Designing a minibinder against a bacterial uracil-DNA glycosylase-like domain-containing protein

Target sequence: MNVLWVGLSSKADKNNQLVTPLDSKTTSGKLISKIENDLVKVEFTKTNLVLFAPLDKNKKLRYPTNDECEIFFPQLQKTISEVQPKLICLLGQKVTNFVMKKMVLKNCTYNLSKYKTYPYKELFILPIYHPSYIMVYRKEYKDDYVDAIKKVINEMMENEI

Starting binder: MLDWNDEEVKELLEEYIEEVSGEEFDKAMRAFGLRPGPANDEEAFMKVLYASSEAFIREKLAQ

Predicted starting complex, target first:
Amino acid sequence: MNVLWVGLSSKADKNNQLVTPLDSKTTSGKLISKIENDLVKVEFTKTNLVLFAPLDKNKKLRYPTNDECEIFFPQLQKTISEVQPKLICLLGQKVTNFVMKKMVLKNCTYNLSKYKTYPYKELFILPIYHPSYIMVYRKEYKDDYVDAIKKVINEMMENEI
Amino acid sequence: MLDWNDEEVKELLEEYIEEVSGEEFDKAMRAFGLRPGPANDEEAFMKVLYASSEAFIREKLAQ
């Protein structure tokens, strides 16, 4: 079974080369690794919607514009087609709102604490909080976050019969 | 100004993320005129994260 993690935008290193999404050196990558390490029969792929690092004039990451998201959305569709994931995990509210509006044609509010899956063609979409939000704001629930996502993935593997 | 592209600054930001308490971050959110909690958008969260980490990072760099 293939699972695709989708963040909002990329980061760049000092040489303007894209950093691996959810790099294991980052707190976000470490938390995601707790999920992946217990699911050895699952193949995980990591990407972002916006495949560059949008920086403000102070070199801090900024939000990508809607136009930037629109420009890169076809590449996300291509990645989905190549990976053929059974599950797409959307990491955060903004990427969830954009992707769900574009793919599922729904413009509504998604509750990222419910771990609800949404069917789309032959796959499912799981909106969740970005792991950095959990690590900063909800450290006491990091095990619940990991366990809930593992439960969704395990239930999907049981239903592949 | 901190160089947010500097690898040491990035590493210290990751250290701040691991060390900051939810209560401390709630105070930072309120200082920006924002309600603490999971309902806030990610853009506001990122701005507060960069702003609240700056003192921690500068202190570590001065050591």
């Amino acid at each position: 079974m293939n699972v695709l993690w989708v963040g909002l935008s990329s980061k760049a290193d000092k040489n303007n080369q894209l950093v691996t999404p959810l790099d294991s050196k980052t707190t976000s990558g470490k938390l995601i690794s707790k999920i992946e390490n217990d699911l050895v029969k699952v193949e995980f792929t990591k990407t972002n919607l916006v495949l560059f690092a949008p920086l403000d004039k102070n070199k801090k990451l900024r939000y990508p514009t809607n136009d930037e998201c629109e420009i890169f959305f076809p590449q996300l569709q291509k990645t989905i087609s190549e990976v053929q994931p059974k599950l797409i995990c959307l990491l955060g509210q903004k990427v969830t709102n954009f992707v769900m509006k574009k793919m599922v044609l729904k413009n509504c509010t998604y509750n990222l604490s419910k771990y609800k899956t949404y069917p789309y063609k032959e796959l499912f979409i799981l909106p969740i909080y970005h792991p950095s939000y959990i690590m900063v704001y909800r450290k006491e629930y990091k095990d619940d976050y990991v366990d809930a996502i593992k439960k969704v993935i395990n239930e999907m593997m049981e239903n592949e019969i | 100004m901190l160089d947010w592209n500097d690898e040491e600054v990035k590493e210290l930001l990751e250290e701040y993320i691991e060390e900051v308490s939810g209560e401390e971050f709630d105070k930072a959110m309120r200082a920006f005129g924002l309600r603490p909690g999971p309902a806030n958008d990610e853009e506001a969260f990122m701005k507060v994260l960069y702003a609240s980490s700056e003192a921690f990072i500068r202190e570590k760099l001065a050591q």

Every complex described here is a computer model, and every binding outcome is a prediction drawn from those models, not a measurement.

1. We begin with S21D, in a binder loop, and Y50F, in helix 3. This variant ranks worse than its parent, the starting design. It adds a negative charge and removes a hydroxyl, but neither binder settles reliably on the target, so contacts cannot tell us why.

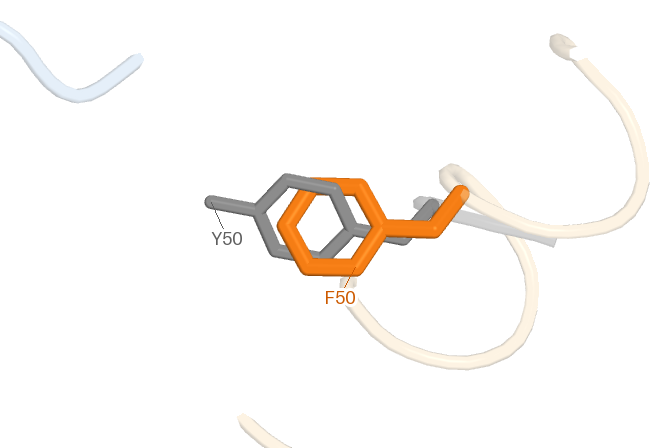
Y50F, with the old binder laid onto the new pose and no target residue near enough to draw; close-ups show old side chains in gray, new ones in orange and target residues in blue. Each close-up shows one of several predicted models, with close polar atoms joined by dashes; the text counts only contacts that most of the models share.

2. Next, Y50F is paired with E18N in helix 1, and the pair comes out behind in the prediction. A shorter, neutral amide replaces an acid, but the binder's placement remains too uncertain to interpret.

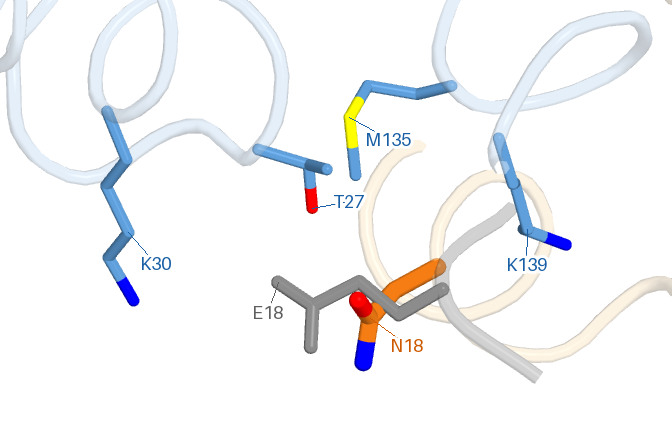
E18N with target residues T27, K30, M135 and K139.

3. Together, E14L, E19Q, M29R and F45D are computed to be unfavorable. They alter charge on all three helices, and with no dependable docking before or after, we cannot single one out.

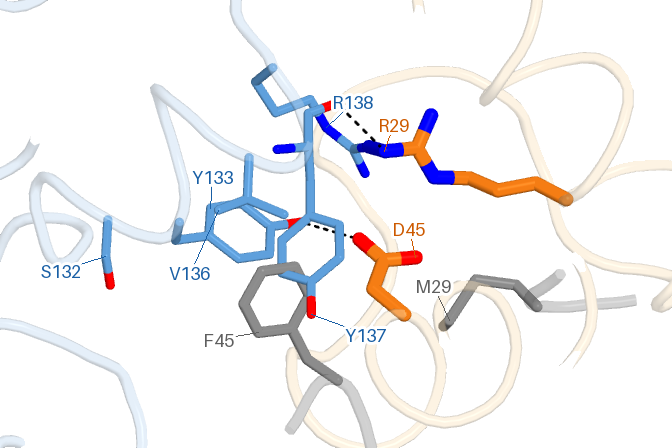
F45D and M29R with target residues S132, Y133 and V136 to R138.

4. The variant carrying K10G, E14Q and E18D in helix 1 and E43F in helix 3 is inferior by the score. Glycine may loosen the first helix, but there is still no trustworthy interface to inspect.

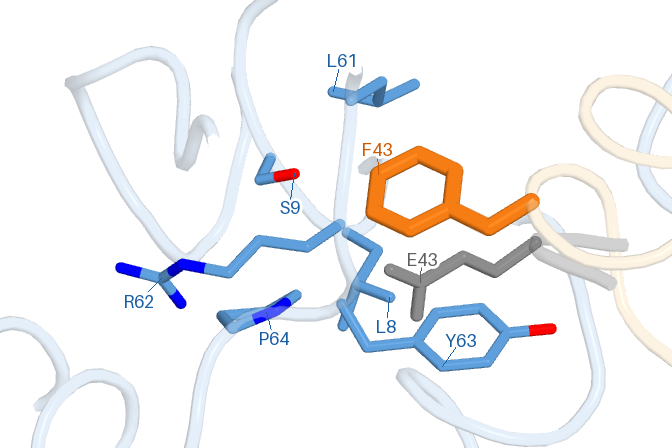
E43F with target residues L8, S9 and L61 to P64, the old binder laid onto the new pose.

5. Now take two loop changes, N5Q and G37D. The variant ranks better and becomes the parent. A defined pose appears, with the binder's Q5 resting against the target's L55 and K59 and hydrogen-bonding to the K59 backbone. D37 has no consistent partner. Glutamine's extra reach may be what helps, though the changes are not tested apart.

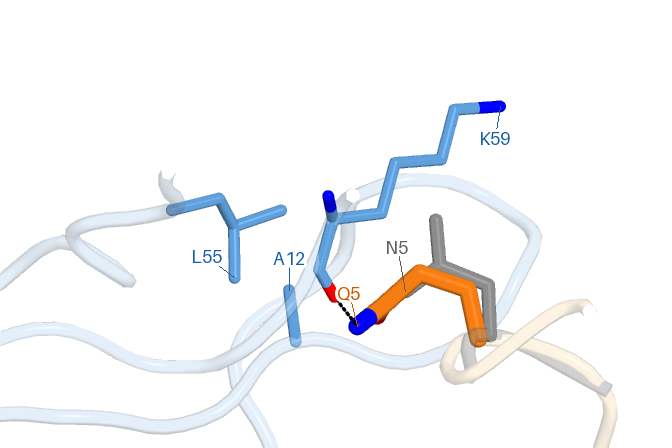
N5Q with target residues A12, L55 and K59.

6. With A39S in a loop and E42Q in helix 3, the binder comes out behind in the prediction. The parent's A39 only grazes the target's Q93, and serine loses that touch. Its E42 hydrogen-bonds to the target's Y63 and the backbone of Q93 and K94. Glutamine bonds only to Y63, through its own backbone, suggesting that an acid suits this spot.

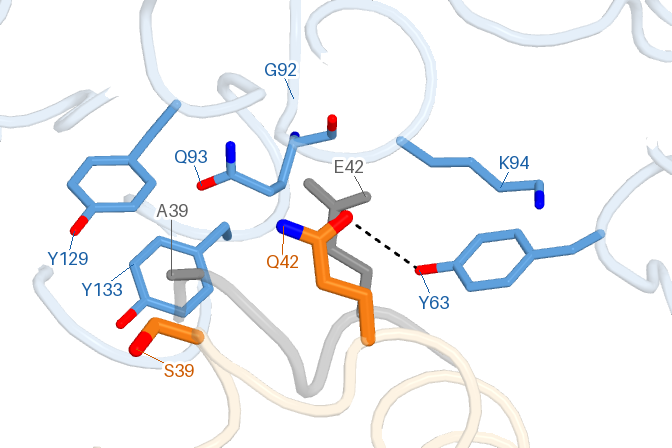
E42Q and A39S with target residues Y63, G92 to K94, Y129 and Y133.

7. Combining Q5D, E14L, A39H and F45Y is computed to be strongly unfavorable, and the pose becomes uncertain. In the parent, Q5 bonds to the target's K59 backbone, E14 bonds to the side chain and backbone of target T27, and F45 lies against target Y133 and V136. Leucine's side chain cannot make those T27 bonds, but that is only one possible cause.

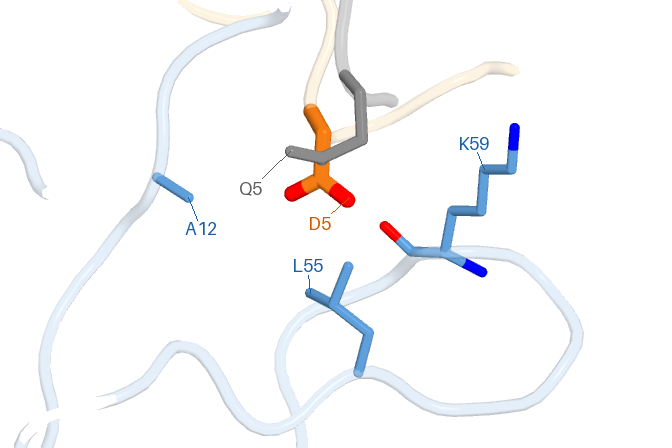
Q5D with target residues A12, L55 and K59, the variant laid onto the parent's pose.

8. For E19K with Y50D, the result is inferior by the score, and docking is no longer reliable. The parent's E19 has no regular partner, whereas its Y50 leans on the target's K60 and hydrogen-bonds to the L61 backbone. Aspartate probably lacks the reach and surface to do both, although the charge reversal at 19 may also matter.

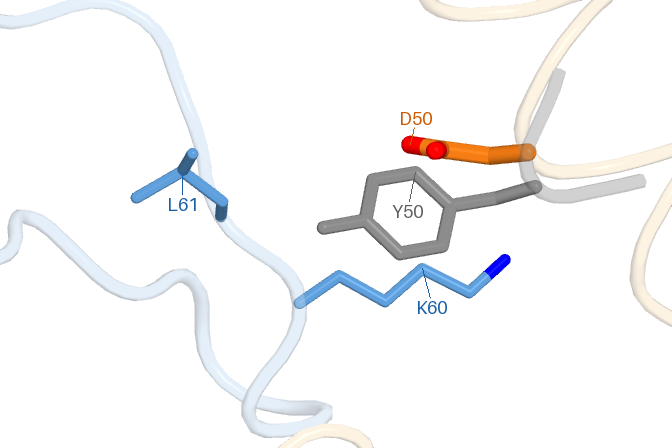
Y50D with target residues K60 and L61.

9. Here we make D3A, near the binder's N-terminus, and E18Q. This ranks far worse, with no well-defined pose. In the parent, D3 just brushes the target's K59 and E18 sits against the target's T27. Such modest contacts do not explain so large a drop, though losing two negative charges could matter on a lysine-rich target.

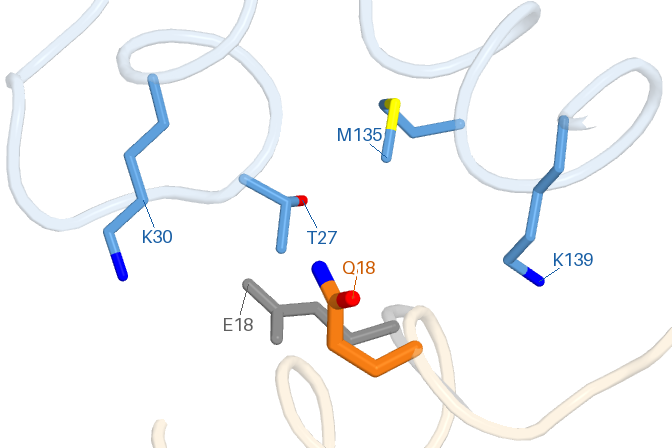
E18Q with target residues T27, K30, M135 and K139.

10. Two helix 1 changes, E7L and E18A, are computed to be unfavorable. The binder's E7 skims the target's D13 and K14, while leucine skims only K14. Alanine at 18 gives up the packing against target T27, and its backbone bonds to target K139. That new bond apparently does not make up for removing two acids.

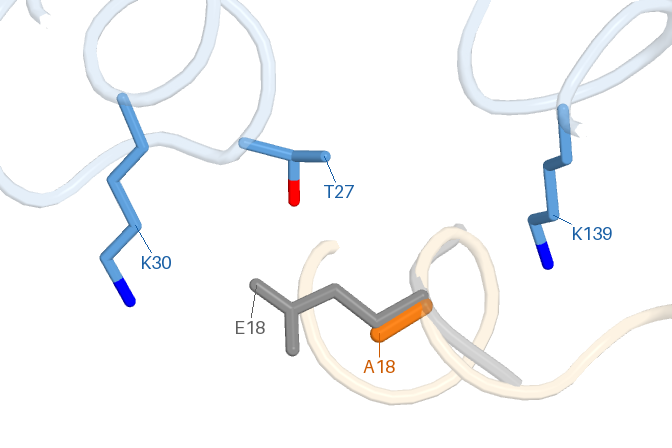
E18A with target residues T27, K30 and K139.

11. In helix 3, F45V with Y50W comes out far behind in the prediction, and the binder's placement is again unclear. Valine may be too short to cover the target's Y133 and V136 as phenylalanine does. Tryptophan is bulkier than tyrosine and may not preserve the bond to the target's L61 backbone.

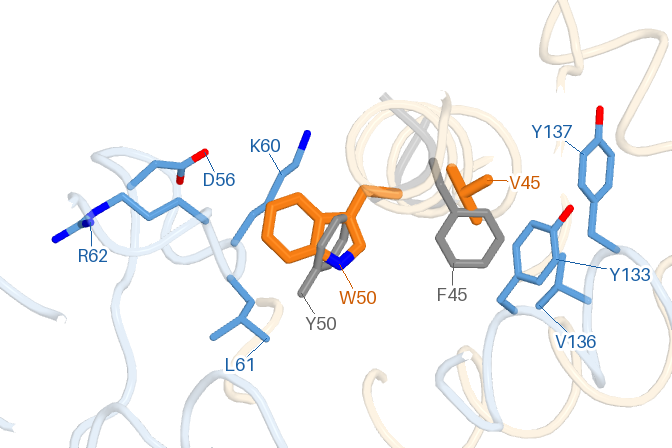
Y50W and F45V with target residues D56, K60 to R62, Y133, V136 and Y137, the variant laid onto the parent's pose.

12. Next come V20I, in a loop, and F45L. This variant is far superior by the score, and we carry both changes forward. Isoleucine keeps valine's backbone bond to the target's K139. Leucine keeps the packing on target Y133 and V136 and adds S132, so it plausibly fits this helical patch better than a rigid ring.

The rest of the interface shifts too. The binder's M1 meets target N58, its D3 forms a salt bridge with target K59, and its D41 takes over the target Y63 bond from E42. Meanwhile, binder I17 and P38 lose target M135 and Y133, respectively.

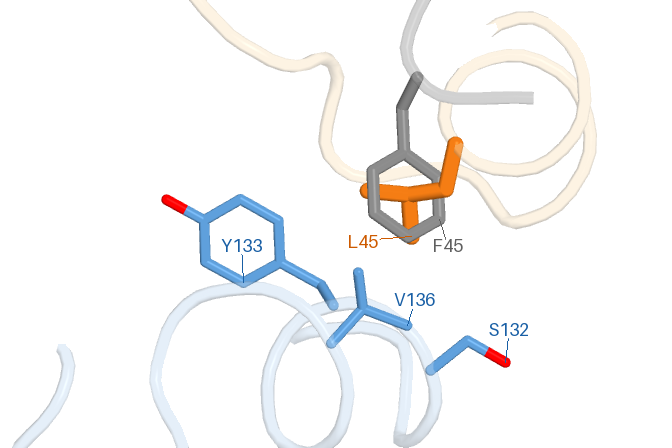
F45L with target residues S132, Y133 and V136.

13. The set D6L, F32M, R35P and E42D is computed to be favorable, giving us a new parent. Only position 42 has steady target contacts. There, aspartate keeps glutamate's salt bridge to the target's K11 and its packing on H130, gives up L61, and turns the S132 contact into a hydrogen bond.

The binder's D37 also gains a backbone bond to target Y137, and P38 returns to target Y133. The shorter acid may fit more neatly, or proline may steady the loop; we cannot separate these effects.

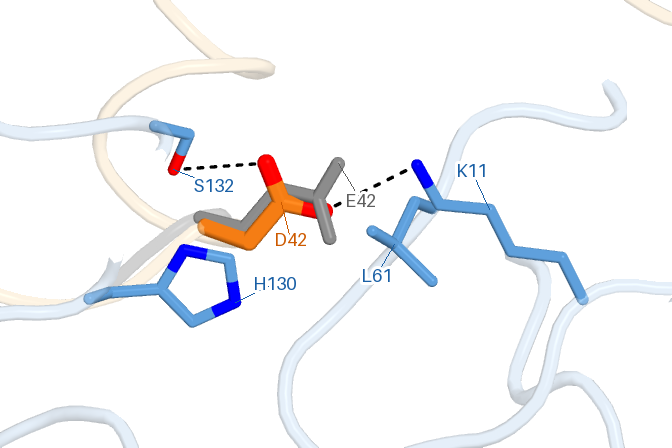
E42D with target residues K11, L61, H130 and S132.

14. With E14L and D37W, the design ranks much worse and has no dependable pose. The parent's E14 bonds to the target's T27, while its D37 now bonds to target Y133 and Y137. Two hydrophobic replacements probably sacrifice polar anchors at separate sites.

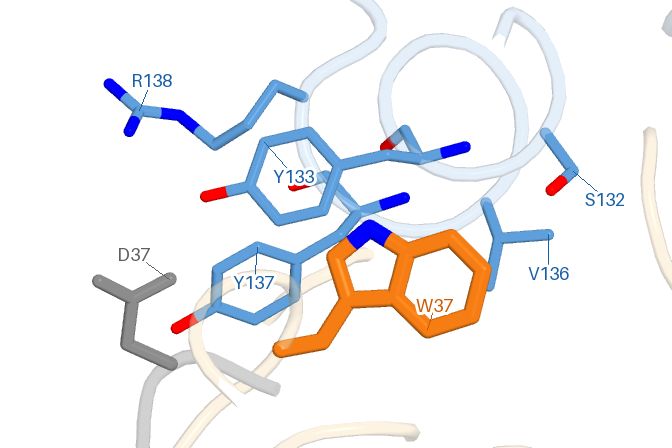
D37W with target residues S132, Y133 and V136 to R138, the variant laid onto the parent's pose.

15. Pairing G22L in helix 2 with E43V is markedly inferior by the score, leaving the docking uncertain. The parent's G22 lies just at the edge of the target's V136 and Y137, where leucine may be crowded. Its E43 bonds to the target's S9 and packs along L61, R62 and Y63, and valine's side chain cannot supply that bond.

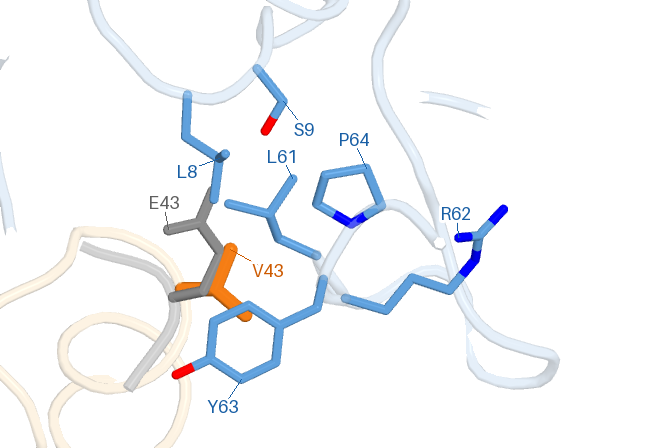
E43V with target residues L8, S9 and L61 to P64.

16. Q5Y with E43L comes out well behind in the prediction. Leucine keeps the packing on the target's L61 to Y63 but loses the S9 bond, hinting that packing alone is insufficient. Tyrosine at 5 leaves target L55 and K59 for D13 and K14. The binder's W4, K10 and I17 also lose their contacts with target K60, A12 and V136, respectively.

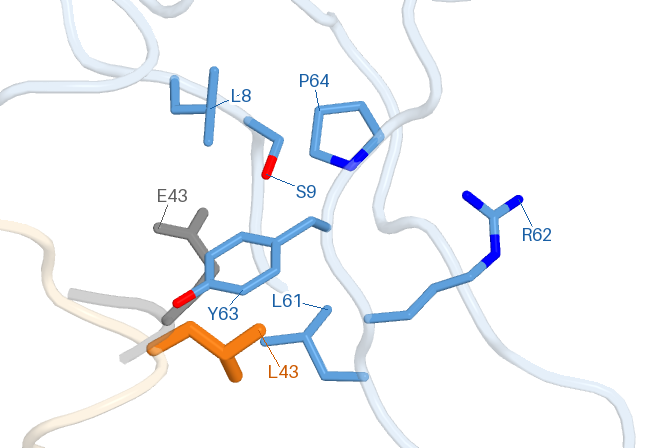
E43L with target residues L8, S9 and L61 to P64.

17. Now consider I17F, F25Y, D37T and L45R, which are computed to be highly unfavorable and yield no clear pose. The parent's I17, F25 and L45 converge on the target's V136, with D37 bonding to the neighboring target tyrosines. Added bulk and polarity, including a charged arginine, probably disrupt this hydrophobic cluster.

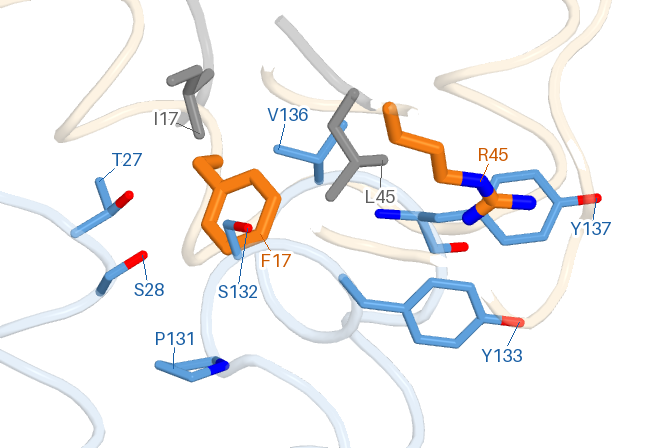
I17F and L45R with target residues T27, S28, P131 to Y133, V136 and Y137, the variant laid onto the parent's pose.

18. We combine E18D with the loop change N40W, and the variant ranks far worse. The shorter acid only grazes the target's T27 and K139. The parent's N40 bonds backbone to backbone with target Q93 and also to the target's H130 backbone. Tryptophan packs on target Q93, Y110, Y129 and Y133 but loses both bonds, while binder L45 slips off target V136. The large ring seems a poor trade for precise hydrogen bonds.

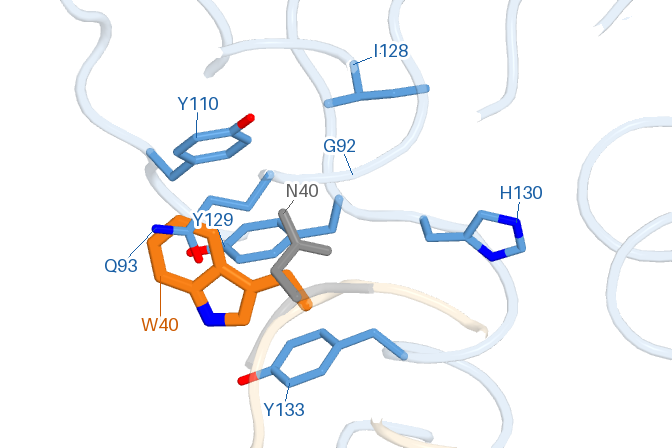
N40W with target residues G92, Q93, Y110, I128 to H130 and Y133.

The best design overall is variant 13, which carries N5Q, D6L, V20I, F32M, R35P, G37D, E42D and F45L. It ranks far better than the start, and its interface is predicted with confidence.

Final binder: MLDWQLEEVKELLEEYIEEISGEEFDKAMRAMGLPPDPANDDEALMKVLYASSEAFIREKLAQ

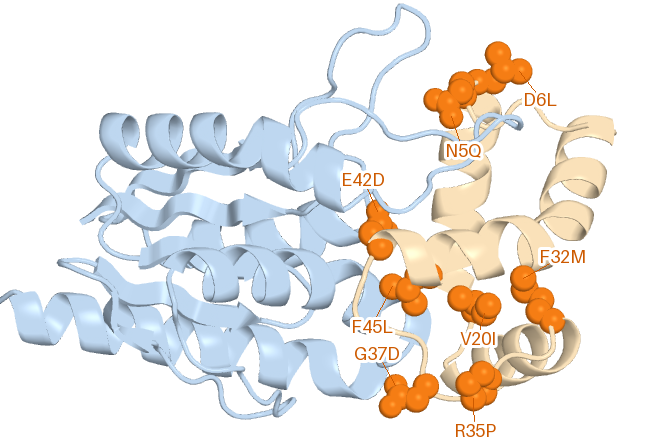
The final complex, with the target in pale blue, the binder in pale orange and side chains that differ from the start as orange spheres.

So what does this target want? Remembering that the changes always come in groups, the predictions favor a hydrophobic cluster around the target's V136, supplied by the binder's I17, F25, L45 and L49. Leucine is the best-supported choice at 45, where variants with valine, tyrosine or charged residues fall behind.

Around that cluster, they favor polar anchors. The binder's N40 to E43 stretch offers a small amide for the target's H130 backbone, then acids for target Y63, K11, S132 and S9. Binder Q5 and Y50 bond to the target backbone at K59 and L61, binder E14 and E18 meet target T27, and binder D26 and D37 engage target Y137, with D37 also bonding to Y133.

The predictions argue against trading these hydrogen-bonding side chains for hydrophobic ones, stripping acids from helix 1, or crowding the target's V136 with bulk or charge.